Nanobody recognition of a bacterial plasmid stabilization protein

Target, a bacterial plasmid stabilization system protein: MGERRVRWTETARRDLDAIVNSIAEDSVENALAVLERLRERAESLQVAAGRGRVVPELRGLDVLQYREVIEQPWRIVYRIEADHVLVMAVRDGRRELRSLLLERLVRS

Starting binder, a 124-residue nanobody: QVQLVESGGGLVQAGGSLRLSCAASRRTFRPASMAWFRQAPGKEREFVAKINLGDGSTTYGDSVKGRFTISRDKGKNTVYLQMDSLKPEDTAVYYCAASLLDYISDGPRNFDYWGQGTQVTVSS

Modelled complex:
């Protein structure tokens, strides 16, 4: 079981920007705290990245390479690569995500 | 506020060498990566080199691969760019940049902090 660094896609960066900017409208301090929580949760994937479940919305479509871990209320969606973990999306888990995840991760 | 400060720029003849340094102003600043970009007059800002501050892995732009080396002081937010076999086309303002996360792509939008730049001029 090796250690893999955690890397982020540009799409995942835009997800983070949207989350941080929305919260910062009310509190910059809270926005930065949320960013740090998300960073720490994602960086924990450096080890034991297989612990995240296959994204259920994609598993039903036989798309099995994407996994998720939760930092409530956000879902951190990632893929395990040979030498790193690639974070593909960070989304509010209370929102319907099937169409979005298909468009961004499978069809785009 | 975090500031990145470049140093080591100057005038050098073609074939020569320079070493650039970049330091972050705050000890509590903990970026995932730091990088060098450059911009020549009338051109877009070009990626030069990046180093991951966790594991030391490096990435280079095609135009500098084999001639430039990015390095770091372990445990510090200081990076260096060793530039060897310099050519007139390396003339540019060189910018240090830092990112809080380690992104797969190396576009300038992925970097959150930027230095003011240091001029490198390579004469023929």
């Amino acid at each position: 079981m090796g250690e893999r660094r955690v890397r982020w896609t540009e799409t995942a960066r835009r997800d983070l920007d949207a989350i941080v900017n929305s919260i910062a409208e009310d509190s910059v301090e809270n926005a930065l705290a949320v960013l740090e929580r998300l960073r720490e949760r994602a960086e924990s994937l450096q080890v034991a990245a297989g612990r995240g479940r296959v994204v259920p919305e994609l598993r039903g479509l036989d798309v099995l390479q994407y996994r998720e871990v939760i930092e409530q209320p956000w879902r951190i969606v990632y893929r395990i690569e040979a030498d790193h973990v690639l974070v593909m999306a960070v989304r509010d888990g209370r929102r319907e995500l099937r169409s979005l995840l298909l468009e961004r991760l499978v069809r785009s | 506020q975090v500031q990145l400060v470049e140093s080591g720029g100057g005038l050098v003849q073609a074939g020569g060498s320079l070493r650039l340094s970049c330091a972050a102003s705050r000890r509590t600043f903990r970026p995932a990566s730091m990088a060098w970009f450059r911009q020549a007059p009338g051109k877009e800002r070009e990626f030069v080199a990046k180093i991951n501050l966790g594991d030391g892995s490096t990435t280079y732009g095609d135009s500098v691969k084999g001639r430039f080396t990015i390095s770091r002081d372990k445990g510090k937010n200081t990076v260096y760019l060793q530039m060897d076999s310099l050519k007139p086309e390396d003339t540019a303002v060189y910018y240090c940049a830092a990112s809080l996360l380690d992104y797969i792509s190396d576009g300038p939008r992925n970097f959150d902090y930027w230095g003011q730049g240091t001029q490198v001029t390579v004469s023929s």

The site combines a target strand carrying Arg7 and Trp8 with the adjoining Arg5, nearby Leu86, and helical Arg13 and Arg39. The nanobody's CDR3 loop pairs with the backbone of Trp8, while CDR2 meets Arg5. Numbering is sequential along each chain, and all mutations are in the binder. Every structure and binding outcome here is computed rather than measured.

1. Leu101Asp replaces a CDR3 leucine that rests against target Trp8 and Arg39. The mutation is predicted to be very harmful, and the starting design remains the current lead. No reliable pose emerges. Despite the nearby arginine, a short carboxylate is probably a poor substitute for nonpolar contact with tryptophan.

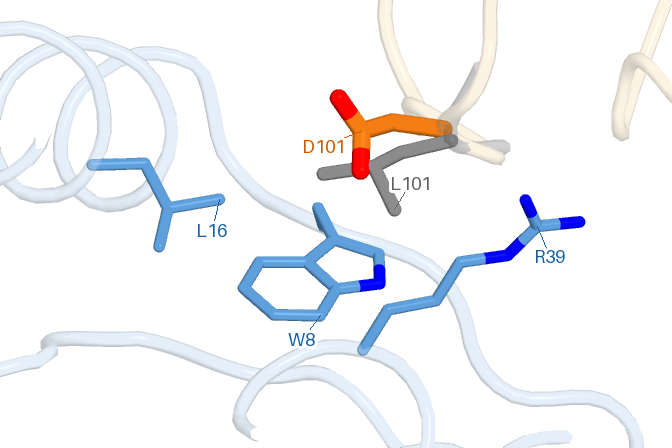
Leu101Asp is overlaid on the earlier pose, with the old side chain gray, the new one orange, and target Trp8, Leu16 and Arg39 blue. Only one of the repeated predictions is pictured each time, with dashes for its possible hydrogen bonds; the text counts only contacts that most of the models share.

2. Asp102Gly alters a residue that forms a salt bridge with target Arg7 and pairs with the backbone of Trp8. It is computed to be strongly unfavorable and is dropped. The binder has no dependable placement, plausibly because glycine both removes the charge and loosens the paired backbone.

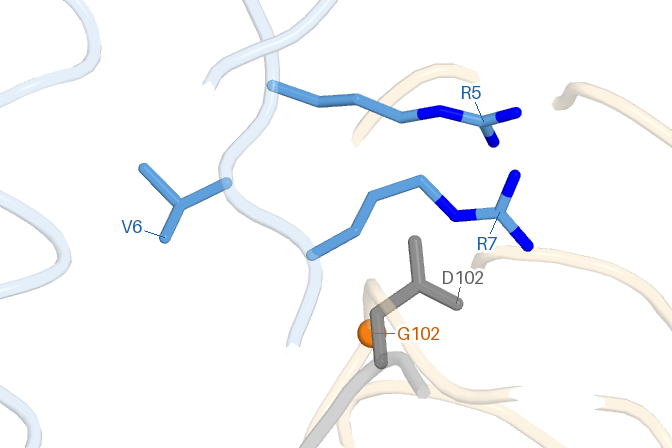
Asp102Gly is overlaid on the earlier pose beside target Arg5, Val6 and Arg7.

3. In CDR2, Ser57Thr adds a methyl group to a residue hydrogen-bonded to target Arg5. The change is predicted to be harmless, but the lead stays. Threonine lies against Arg5 instead, apparently an even trade for the bond.

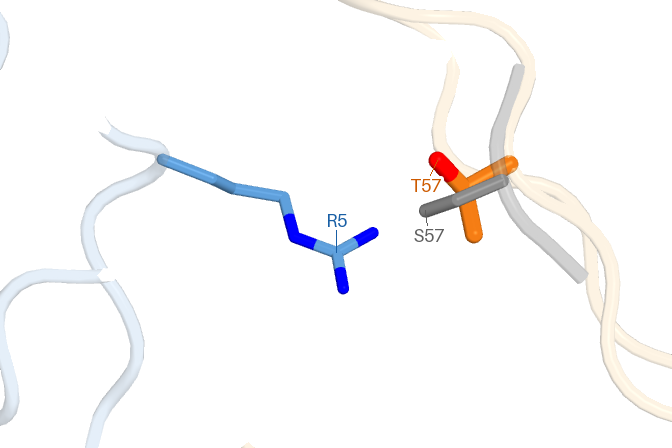
Ser57Thr is shown with target Arg5.

4. Asn110Leu replaces a CDR3 residue that hydrogen-bonds to target Arg13. This candidate is predicted to improve binding and becomes the current lead. Leucine settles against target Glu10, while binder Arg30 loses a backbone hydrogen bond with target Arg39. Contact with the glutamate's methylene groups may outweigh the lost polar bonds.

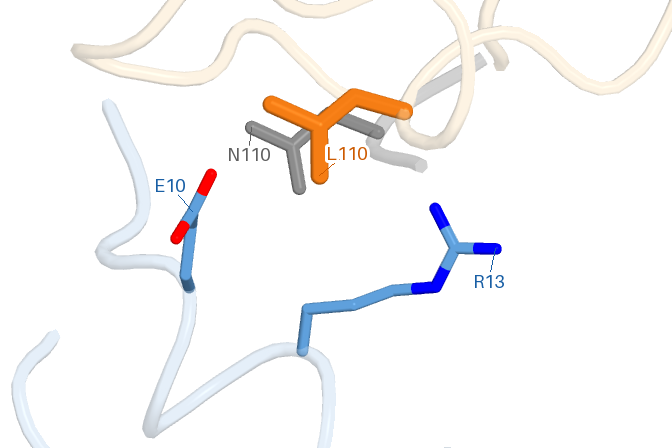
Asn110Leu is shown with target Glu10 and Arg13.

5. Pro31Ile changes a CDR1 residue with no persistent target contact. Predicted binding is essentially unchanged, and proline stays. Isoleucine also finds no partner, and a new approach of binder Arg30 to the like-charged target Arg39 has no evident net cost.

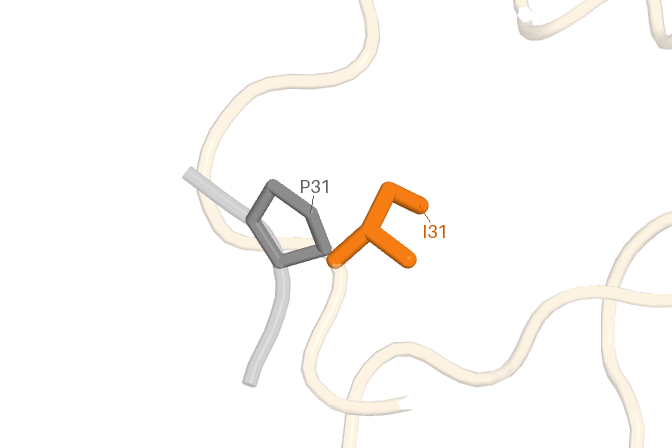
Pro31Ile is shown with no target residue close enough to draw.

6. Leu100Asn and Leu101Tyr come together: the first leucine only grazes target Arg39, while the second lies against Trp8 and Arg39. The pair is computed to be favorable, and both enter the current lead. Asn100 remains peripheral, whereas Tyr101 keeps the old contacts and reaches target Arg13 and Leu16. Broader packing could explain the gain, but this candidate cannot separate the two mutations.

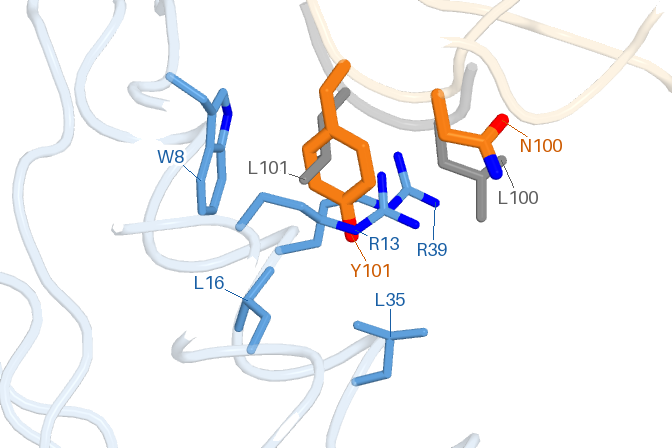
Leu100Asn and Leu101Tyr are shown with target Trp8, Arg13, Leu16 and Arg39.

7. Tyr101Asp removes the ring touching target Trp8, Arg13, Leu16 and Arg39. It is predicted to impair binding severely, so tyrosine stays. No trustworthy pose results. As in the first candidate, this patch seems to need a sizable, largely nonpolar partner.

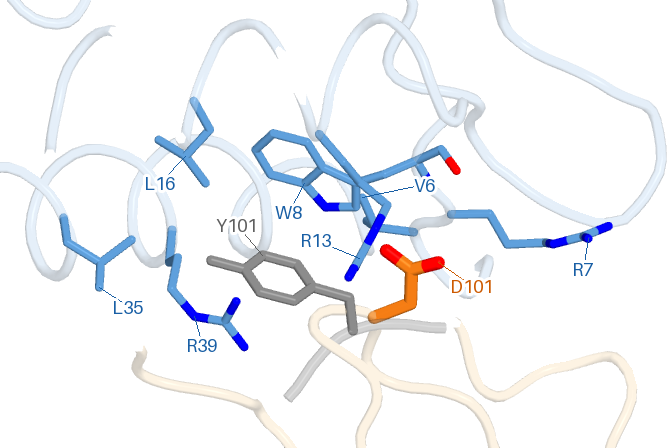
Tyr101Asp is shown with target residues including Trp8, Arg13, Leu16 and Arg39.

8. Asn52Asp alters a CDR2 residue that brushes target Arg5, and the accompanying Asp112Met replaces a CDR3 residue salt-bridged to target Arg13. Together they are predicted to be very harmful, and neither is kept. The pose becomes uncertain. Loss of the salt bridge is a plausible cause, although the mutation at 52 may contribute.

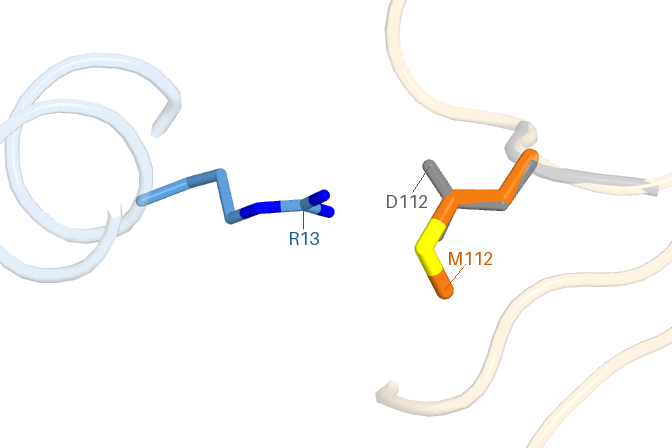
Asp112Met is overlaid on the earlier pose beside target Arg13.

9. Asn100Leu restores leucine where asparagine only skims target Arg39. The computed effect is neutral, and the lead keeps Asn100. Leucine makes equally little contact, which suggests that Tyr101 supplies most of the gain in candidate 6.

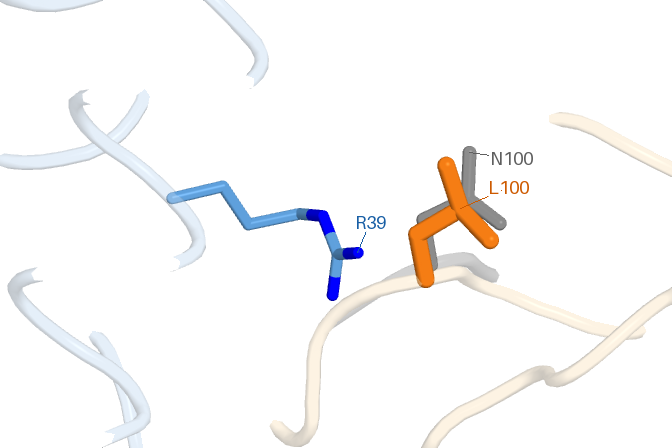
Asn100Leu is shown with target Arg39.

10. Thr28Ser trims a CDR1 residue that has no lasting contact with the target. It is predicted to be harmless but is not adopted. Serine is likewise unengaged, so the missing methyl probably matters little.

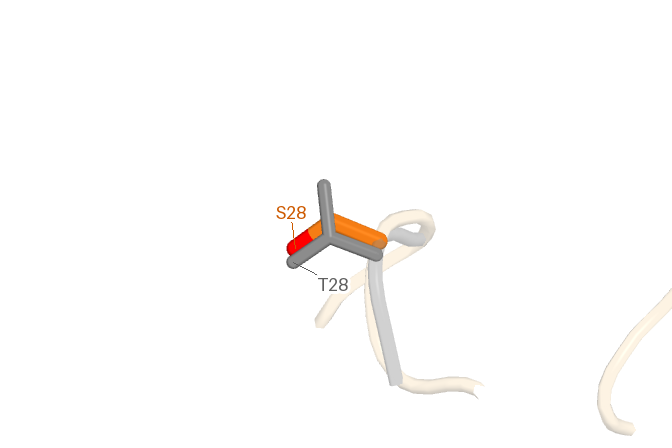
Thr28Ser is shown with no target residue within drawing range.

11. Leu110Asp puts an acid in place of the leucine resting on target Glu10. This is computed to be highly unfavorable, and leucine stays. No convincing complex forms in the model, perhaps because a packing contact gives way to repulsion between carboxylates.

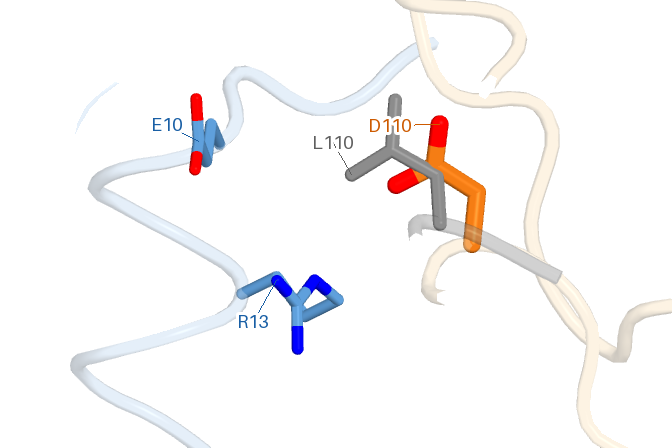
Leu110Asp is shown with target Glu10 and Arg13.

12. Ser33Asp introduces an acid at a CDR1 position without a stable target contact. The mutation is predicted to be helpful and joins the current lead. Asp33 has no steady partner either, but binder Asn100 gains a backbone hydrogen bond with target Arg39, and binder Asp102 and Arg109 now press against target Arg7 and Glu10, respectively. An indirect effect on CDR3, or longer-range attraction to this arginine-rich site, may be responsible.

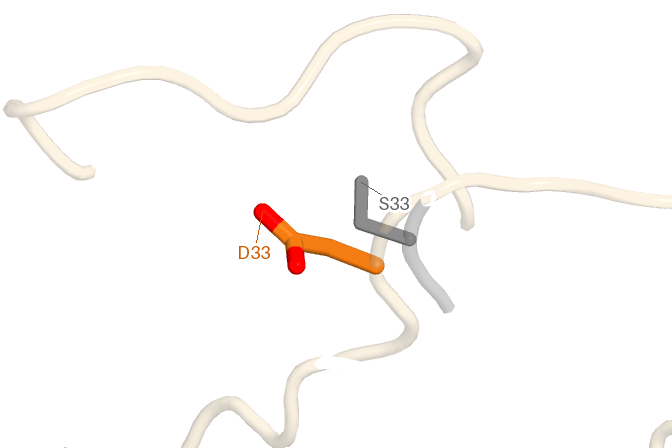
Ser33Asp is shown with no target residue near enough to include.

13. Asn100Leu returns, now replacing a residue with a backbone hydrogen bond to target Arg39. This time it is predicted to impair binding, and asparagine stays. Leucine makes only glancing contact with Arg39. The contrast with candidate 9 probably arises because there is now a bond to lose.

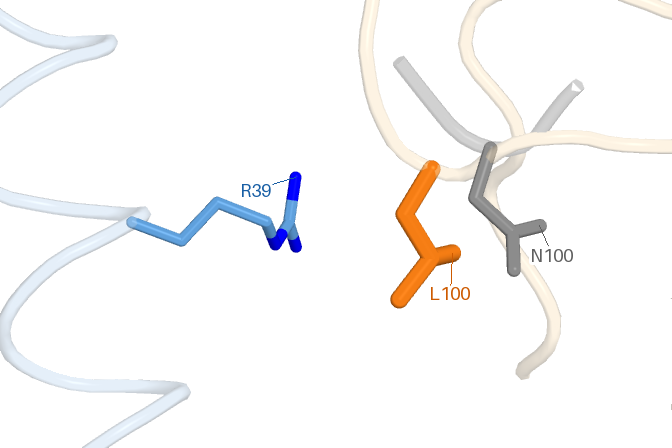
Asn100Leu is shown beside target Arg39.

14. Tyr103Glu replaces a residue that lies against target Trp8 and Arg13, hydrogen-bonds to Arg13 and makes a backbone hydrogen bond with Arg7. The candidate is computed to be strongly unfavorable and is discarded. Its pose is unresolved. The cost of placing a charge beside Trp8 may exceed any attraction to Arg13.

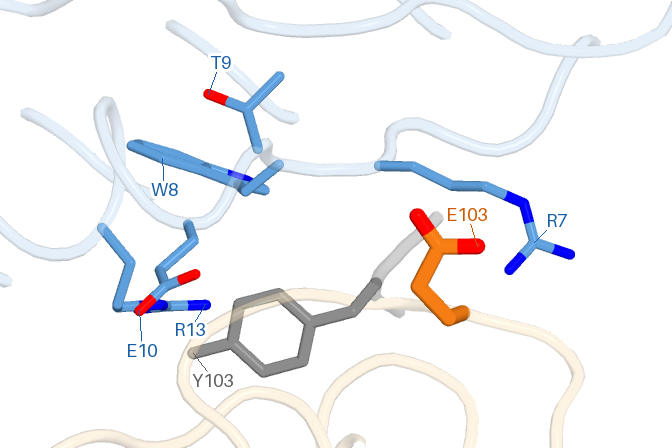
Tyr103Glu is shown with target Arg7, Trp8, Thr9, Glu10 and Arg13.

15. Tyr103Leu exchanges the same tyrosine, with its contacts to target Arg7, Trp8 and Arg13, for an aliphatic residue. It is predicted to be harmless, though the lead retains tyrosine. Leu103 keeps only the backbone bond with Arg7. Binder Leu110 gains contact with target Arg13, while binder Asn100 loses its bond to target Arg39 and binder Arg109 its packing on target Glu10. The ring thus seems dispensable, pointing to charge as glutamate's problem.

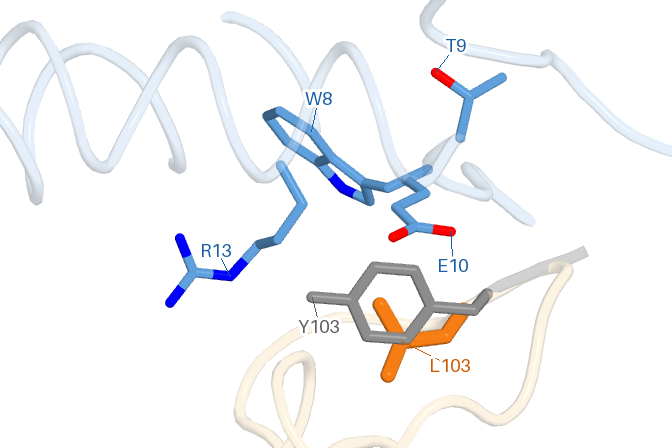
Tyr103Leu is shown with target Trp8, Thr9, Glu10 and Arg13.

16. Tyr101Leu restores the original residue where tyrosine now touches target Trp8, Leu16 and Arg39. The reversion is predicted to improve binding and gives a new current lead. Leucine retains the Trp8 and Arg39 contacts. Binder Leu110 gains packing and a backbone hydrogen bond with target Arg13, although binder Asn100 loses its bond to Arg39. With Asp33 and Asn100 present, the smaller side chain may let CDR3 seat better against Arg13.

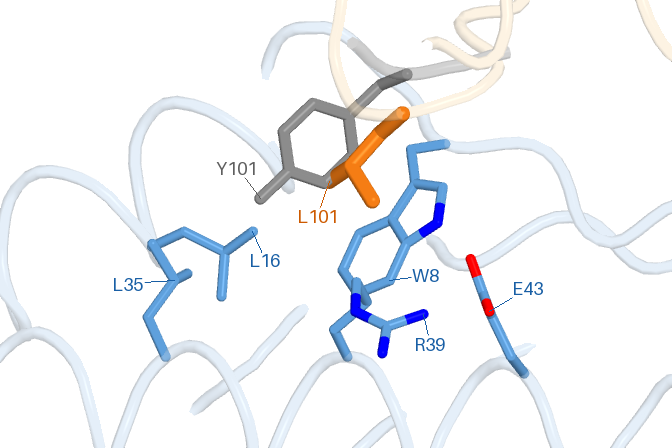
Tyr101Leu is shown with target Trp8, Leu16, Leu35, Arg39 and Glu43.

17. Asp102Ser and Asp112Phe remove two acids. The first forms salt bridges with target Arg5 and Arg7 and pairs with the Trp8 backbone, and the second bridges to target Arg13. The combination is predicted to be very harmful and is rejected. No reliable pose remains, probably reflecting lost charge pairing, though neither mutation is tested alone.

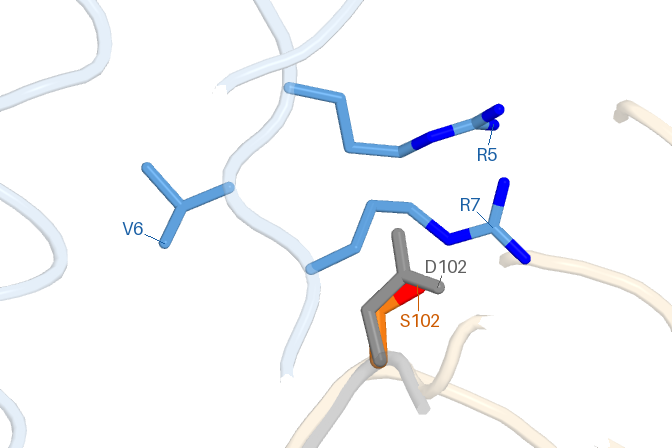
Asp102Ser is shown with target Arg5, Val6 and Arg7.

The best design is candidate 16, which carries Ser33Asp, Leu100Asn and Asn110Leu. Its interface is modelled with confidence, and its predicted binding is far better than that of the starting nanobody.

Final sequence: QVQLVESGGGLVQAGGSLRLSCAASRRTFRPADMAWFRQAPGKEREFVAKINLGDGSTTYGDSVKGRFTISRDKGKNTVYLQMDSLKPEDTAVYYCAASNLDYISDGPRLFDYWGQGTQVTVSS

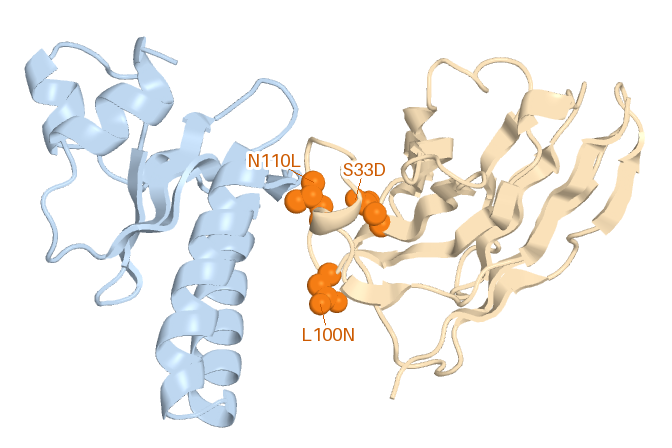
The final complex shows the target in pale blue and the binder in pale orange, with side chains that differ from the start as orange spheres.

The predictions favor a binder that pairs with the backbone of target Trp8 through CDR3 positions 102 and 104 and places acids precisely against the surrounding arginines. Binder Asp102 meets target Arg5 and Arg7, Asp112 meets Arg13, and Asp55 meets Arg5, supported by binder Asn52 and Ser57. Binder Arg109 supplies the opposite charge for target Glu10 and Asp17.

Between these charges, the predictions favor bulky, uncharged binder residues: leucine at 101 against target Trp8 and Arg39 (or tyrosine, depending on the background), tyrosine or leucine at 103, and leucine at 110 against target Glu10 and Arg13. Binder Ile104, never varied, covers target Arg7, His84 and Leu86. Aspartate at binder position 33 appears to help indirectly, and the value of Asn100 depends on context. The changes to avoid are removing Asp102, probably removing Asp112, and placing acids at 101, 103 or 110, however close a target arginine lies.